Researcher: The target is GABA(A) receptor-associated protein b: MTTTNSTEESSSGRSINTPEITQQRDPLLHLVAMKFQYKEEHPFEKRRSEGEKIRKKYPDRVPVIVEKAPKARIGDLDKKKYLVPSDLTVGQFYFLIRKRIHLRAEDALFFFVNNVIPPTSATMGLLYQEHHEEDFFLYIAYSDESVYGK

The starting design is a 64-residue minibinder: NEESEEEEEEGFTTFGKLLIFIFIKEHGNILIERAPERLQEIMDSDLSDSTKLKLLEELYKENQ

Folding the sequences together gives this model.
Amino acid sequence: MTTTNSTEESSSGRSINTPEITQQRDPLLHLVAMKFQYKEEHPFEKRRSEGEKIRKKYPDRVPVIVEKAPKARIGDLDKKKYLVPSDLTVGQFYFLIRKRIHLRAEDALFFFVNNVIPPTSATMGLLYQEHHEEDFFLYIAYSDESVYGK
Amino acid sequence: NEESEEEEEEGFTTFGKLLIFIFIKEHGNILIERAPERLQEIMDSDLSDSTKLKLLEELYKENQ
Repeated sequence: MTTTNSTEESSSGRSINTPEITQQRDPLLHLVAMKFQYKEEHPFEKRRSEGEKIRKKYPDRVPVIVEKAPKARIGDLDKKKYLVPSDLTVGQFYFLIRKRIHLRAEDALFFFVNNVIPPTSATMGLLYQEHHEEDFFLYIAYSDESVYGK
Repeated sequence: NEESEEEEEEGFTTFGKLLIFIFIKEHGNILIERAPERLQEIMDSDLSDSTKLKLLEELYKENQ
């Protein structure tokens, strides 16, 4: 089963019949899937069970995993799993995370959700509704750089 | 951890006092105007920060 899914999406190895690929698409390197250590440490079924339970118990809160982006040169968070009010704005969440990693006012901080920087005026509830994964968690990476993984 | 600005709920970190601070900064004026006694009672209580925040949110919804 393994060859089918990789060849369909990979564009390497074409023939005259080209495939696909074409391309040197250097922008595609910015679209590498975001990686979260939390998912490697916790099986999907356990994450989904927990996320579903917490959403039912606290319908006005959203569960969020927050991790440092690869290669980021910024302080670590000591906890990855957060429960925040749905009506908290992304800008207010920036404030909370900055305080927790002890950033100074001049230190840069960027969030990434599905490889894009979310708008600060959105609420965490809207972000959750639009971007939660099938385990019922919202995943956010943070970095000192405005491009994920750099 | 009592001196931290966090509290845990079901194994999740909830930011504790910082969430209360943000809530009061955003909504405290209306609560002081419309429900000052209950606001004071909540803020002076020995309840957890998570419980305080929930009560403050309910109070705000009742008074806006």

How does it sit?

Modeller: An extended binder loop lies along a target strand, with binder T13 making backbone hydrogen bonds to target K81 and L83. Binder F12 nestles among target residues including I54, P63, L83 and F137, while binder F15, L18, L19 and I22 cover a hydrophobic patch around target L88 and L96. Binder glutamates pair with target lysines and arginines. These structures and all the outcomes, however plausible, are computed rather than measured.

Researcher: If the binder mutations E9->I and E10->I were made, would binding suffer?

Modeller: Yes, binding is predicted to suffer, so the start remains the parent sequence. Binder E9 hydrogen-bonds to target Y58, and binder E10 touches target I54 and pairs with target K57. Isoleucine can make neither polar bond, a possible cause, but the variant has no reliable pose to inspect.

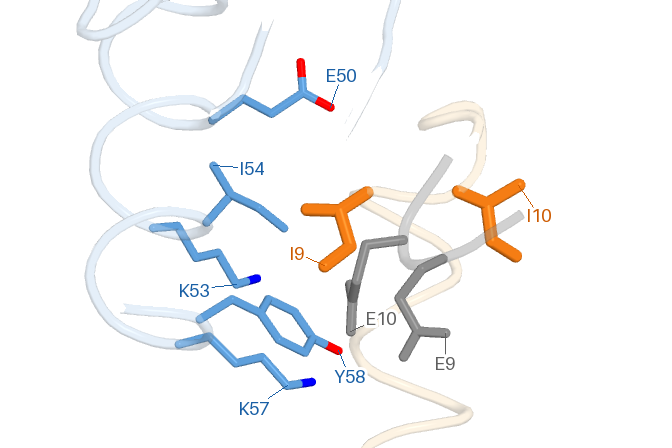
Binder E9->I and E10->I near target I54, K57 and Y58, with old side chains gray, new ones orange and target residues blue. Throughout, dashed lines are the polar contacts of just the one model drawn; only those that persist from model to model count as bonds in the text.

Researcher: Relative to the parent sequence, is the variant with E6->D and E10->D tighter or looser?

Modeller: Tighter, by prediction, and both carry forward. Binder D10 keeps the glutamate's contacts and adds a hydrogen bond to target Y58, while binder D6 loses the salt bridge to target R100. The shorter acid may fit position 10 better, though this trial cannot separate the mutations.

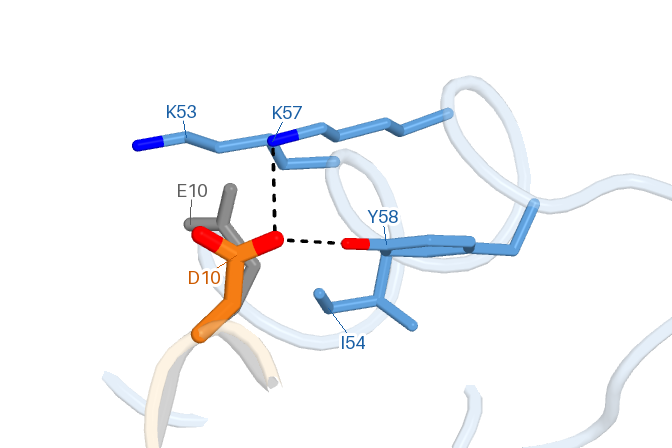
Binder E10->D near target I54, K57 and Y58.

Researcher: Does E57->K disrupt the binder's association with the target?

Modeller: No, predicted association is promoted, and the lysine is kept. The binder's glutamate has no steady partner in the parent sequence, whereas lysine forms a salt bridge with target D87. Matching that negative charge probably explains the gain.

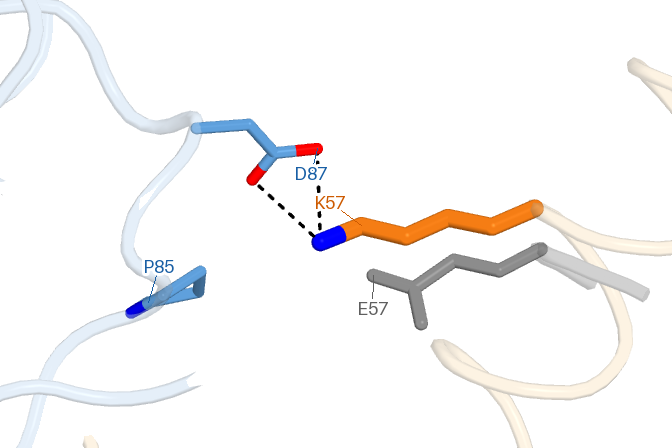
Binder E57->K near target P85 and D87.

Researcher: Would binding suffer with T13->W and L18->W?

Modeller: Yes, modelled binding suffers, and both are dropped. The old contacts at both positions persist, with binder W13 adding target K79 and binder W18 adding target F95. Binder E9 loses its hydrogen bond to target Y58, but the contacts give no clear explanation.

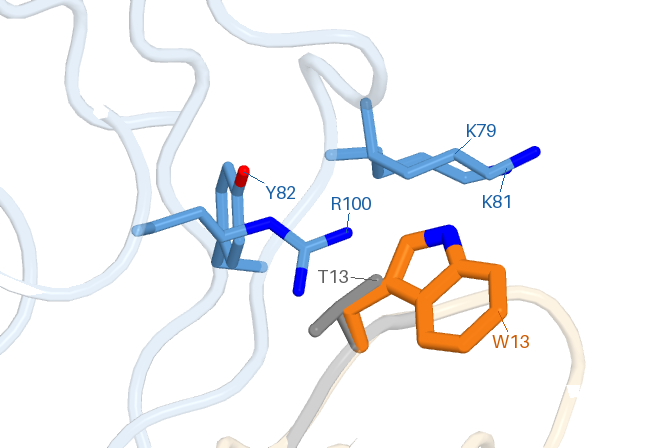
Binder T13->W near target K79, K81 and Y82.

Researcher: Is the variant with E26->M and K57->A a tighter or looser binder?

Modeller: Far looser in the prediction, so neither stays. Binder position 26 only grazes target Q92 either way, while alanine removes the salt bridge to target D87. That loss is the likelier cause.

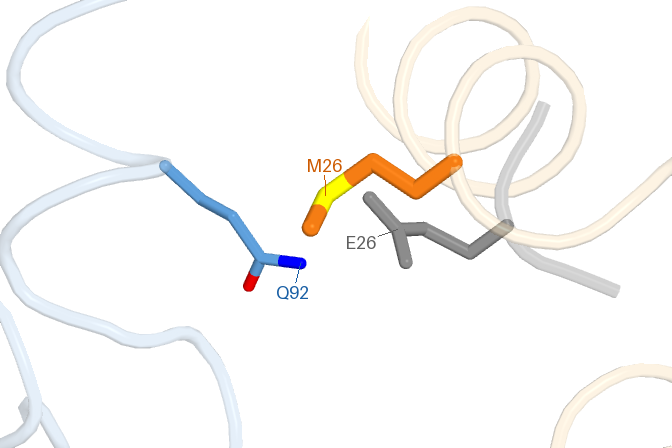
Binder E26->M near target Q92.

Researcher: Do T13->I and D49->N disrupt association?

Modeller: No, computed association improves, and both join the parent sequence. Binder I13 retains the backbone bonds and contact with target Y82, and also reaches target K79 and R100, plausibly against their hydrocarbon stems. Binder position 49 has no steady partner before or after, though it may still contribute.

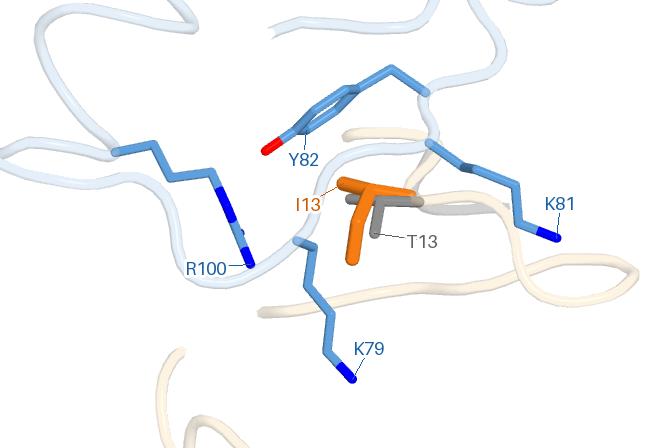
Binder T13->I near target K79, Y82 and R100.

Researcher: If D10->G and I22->Q were made, would binding suffer?

Modeller: Yes, predicted binding suffers greatly, and neither is kept. Glycine gives up the aspartate's contacts with target I54, K57 and Y58. Binder I22 rests against target Q92, F95 and L96, whereas the polar glutamine retains only F95. Either loss could matter.

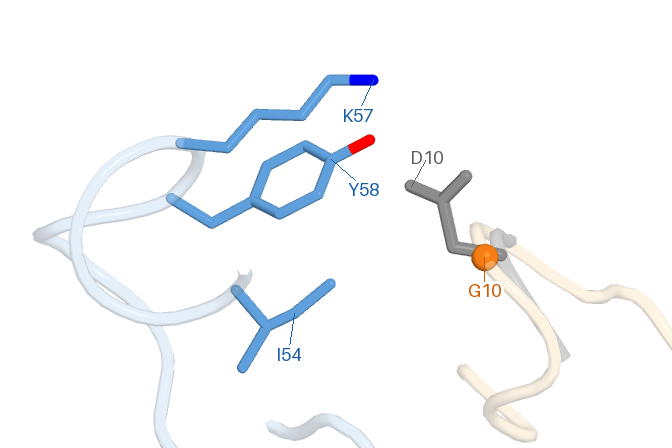
Binder D10->G near target I54, K57 and Y58.

Researcher: With I13->V and L19->M, is binding tighter or looser than for the parent sequence?

Modeller: Looser, as modelled, so both are discarded. Valine keeps the isoleucine's partners, and binder M19 adds target L96 to P85 and L88. Binder F15 trades target R100 for F93, but these contacts do not readily explain the decline.

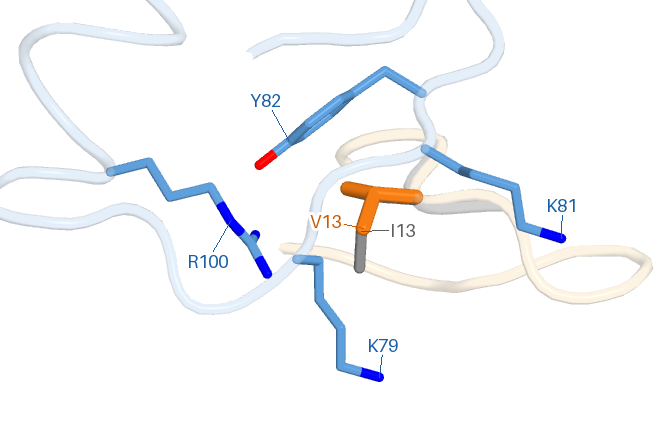
Binder I13->V near target K79, Y82 and R100.

Researcher: Do F12->D and I13->V disrupt association?

Modeller: Yes, predicted association is severely disrupted, and the parent sequence stands. The variant cannot be placed with confidence. Replacing the binder's F12 ring with a charge in a largely hydrophobic pocket is the probable cause, though valine may share the blame.

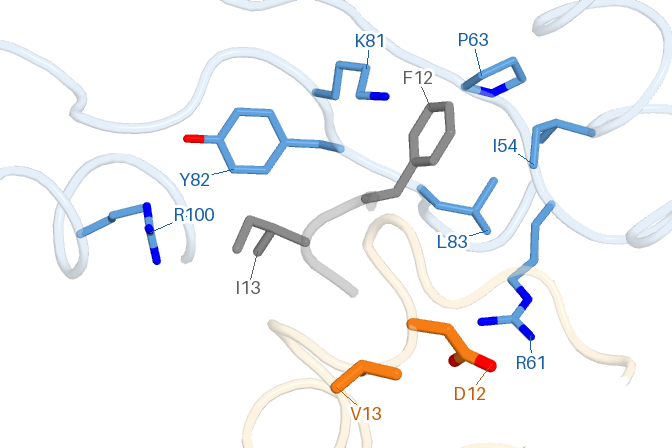
Binder F12->D and I13->V, laid onto the earlier design's pose, near target I54, P63, Y82 and L83.

Researcher: Would I13->T with I22->Q make binding suffer?

Modeller: Yes, the computed loss is large, and both are dropped. Threonine keeps the backbone bonds but loses target K79 and R100. Glutamine again loses target Q92 and L96, and binder L19 leaves target L88, suggesting poorer hydrophobic coverage at both sites.

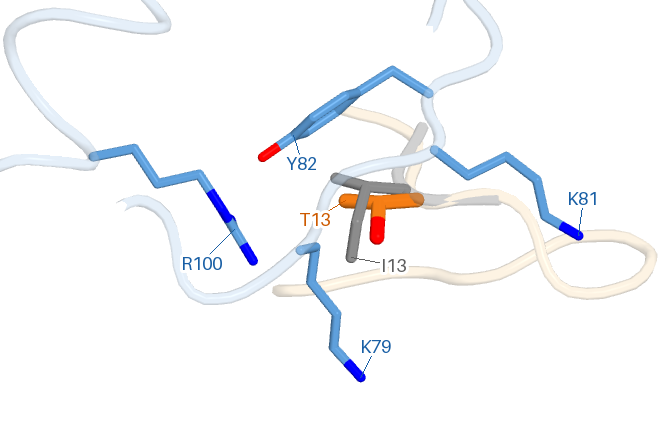
Binder I13->T near target K79, Y82 and R100.

Researcher: Is the variant with I13->N and L53->A tighter or looser?

Modeller: Much looser, by prediction, so neither carries forward. Asparagine keeps the backbone bonds but exchanges packing against target K79 and R100 for a hydrogen bond to R100. Alanine removes a faint contact with target P85. Position 13 may prefer a nonpolar group, though this trial does not isolate it.

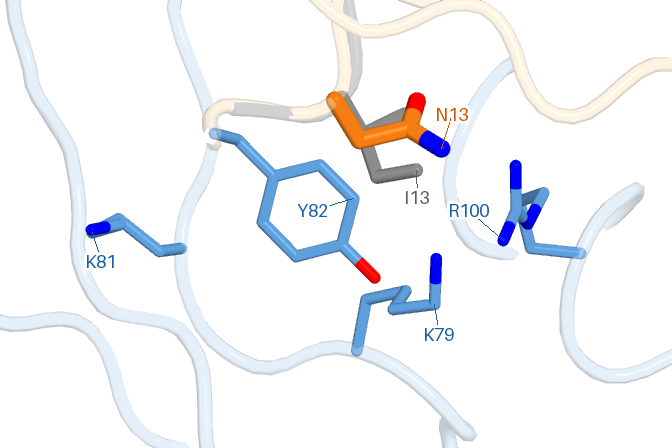
Binder I13->N near target K79, Y82 and R100.

Researcher: Do L18->D and E26->K disrupt association?

Modeller: No, modelled association is promoted, and both enter the parent sequence. Binder L18 lies against target L96 and K99, whereas D18 only brushes K99. Binder position 26 loses its faint contact with target Q92. The binder shifts, bringing its F15, I20 and F21 against target F93, K99 and P85 respectively. The gain may come from this reseating.

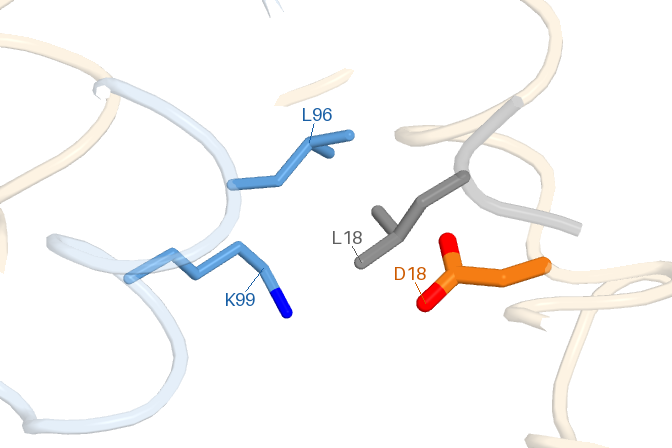
Binder L18->D near target L96 and K99.

Researcher: If E9->Q and L39->K were made, would binding suffer?

Modeller: Yes, predicted binding falls sharply, and neither stays. Neutral glutamine loses the salt bridge to target R61, and lysine loses the leucine's hydrophobic contact with target F95. The pose also moves, and either mutation could be responsible.

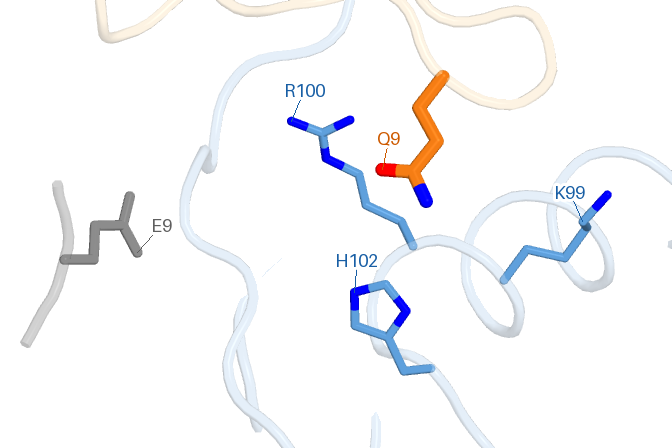
Binder E9->Q, with the old binder laid onto the new pose, and target K99, R100 and H102.

Researcher: Relative to the parent sequence, is the D18->Q variant tighter or looser?

Modeller: Looser in the prediction, so aspartate stays. Where aspartate skims target K99, glutamine settles against target L96, and the pose shifts. Binder L19 regains target P85 and L88, but binder I20 loses target K99 and binder F21 loses target P85 and L96. Since leucine also touches L96, aspartate may help by staying off that patch and allowing a different seating.

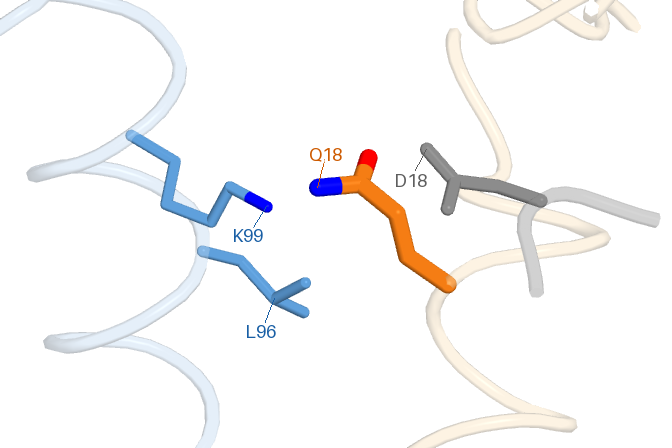
Binder D18->Q near target L96 and K99.

Researcher: Do G11->Y and N29->L disrupt association?

Modeller: Yes, computed association is strongly disrupted, and both are discarded. Binder position 11 hardly reaches target K81 either way. Leucine loses the asparagine's hydrogen bond to target T89 and contact with Q92, and the binder moves. Those losses may matter, as may losing glycine's flexibility.

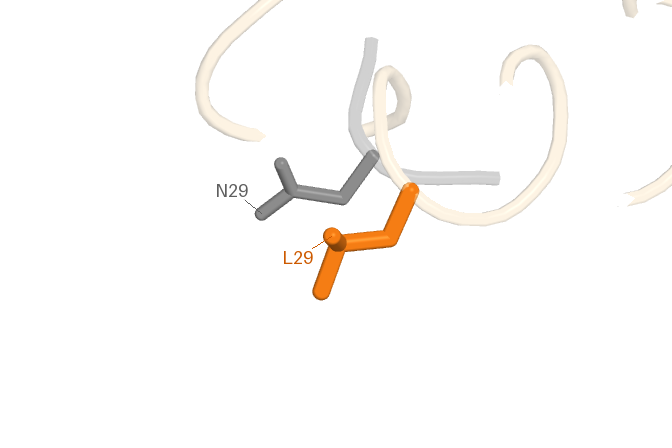
Binder N29->L, with the old binder laid onto the new pose and no target residue close enough to draw.

Researcher: Would binding suffer with D10->I and F21->I?

Modeller: Yes, it is expected to suffer greatly, so neither is kept. Binder I10 merely leans on target Y58, losing target I54 and both polar bonds. Binder I21 loses the ring's contacts with target P85 and L96. Both changes plausibly cost something.

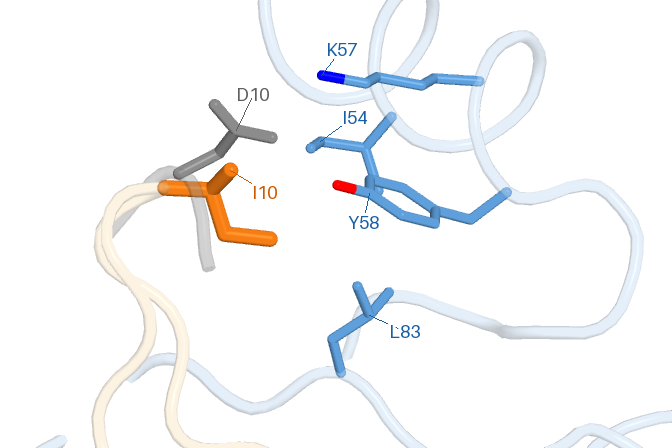
Binder D10->I near target I54, K57 and Y58.

Researcher: Which design is best overall?

Modeller: The one carrying E6->D, E10->D, T13->I, L18->D, E26->K, D49->N and E57->K. It is predicted to bind far better than the start, with a confidently modelled interface.

Its sequence is: NEESEDEEEDGFITFGKDLIFIFIKKHGNILIERAPERLQEIMDSDLSNSTKLKLLKELYKENQ

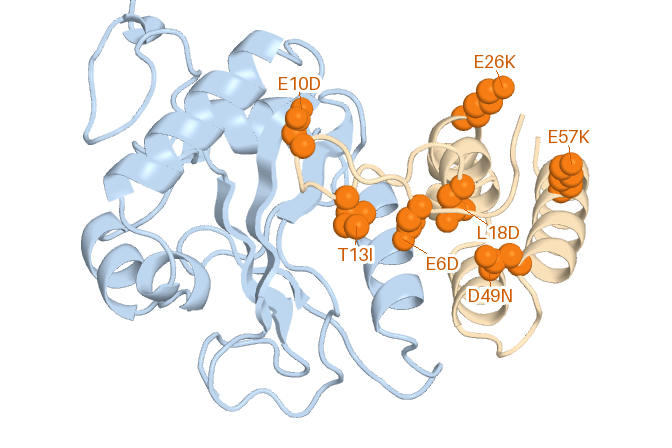
The final complex, with the target pale blue, the binder pale orange and side chains that differ from the start as orange spheres.

Researcher: What does this target want from a binder?

Modeller: The predictions favor a loop paired with the backbone of target K81 and L83, with an aromatic binder F12 in the pocket and isoleucine at 13. Before them, binder acids at 6, 8, 9 and 10 meet target R100, K79, R61 and K57 respectively.

They also favor hydrophobic binder F15, F21, I24, I32, L39 and M43 over the target helix bearing F93, F95 and L96, with binder N29 hydrogen-bonding to target T89 and binder D44 pairing with target R98. Aspartate suits binder position 18. Target D87 appears to welcome a lysine, supplied by binder K57 earlier and binder K25 in the final pose.

They disfavor removing the acids at binder positions 9 and 10, making hydrophobic anchors polar, and adding bulk merely for more contact, although most of that evidence comes from paired mutations.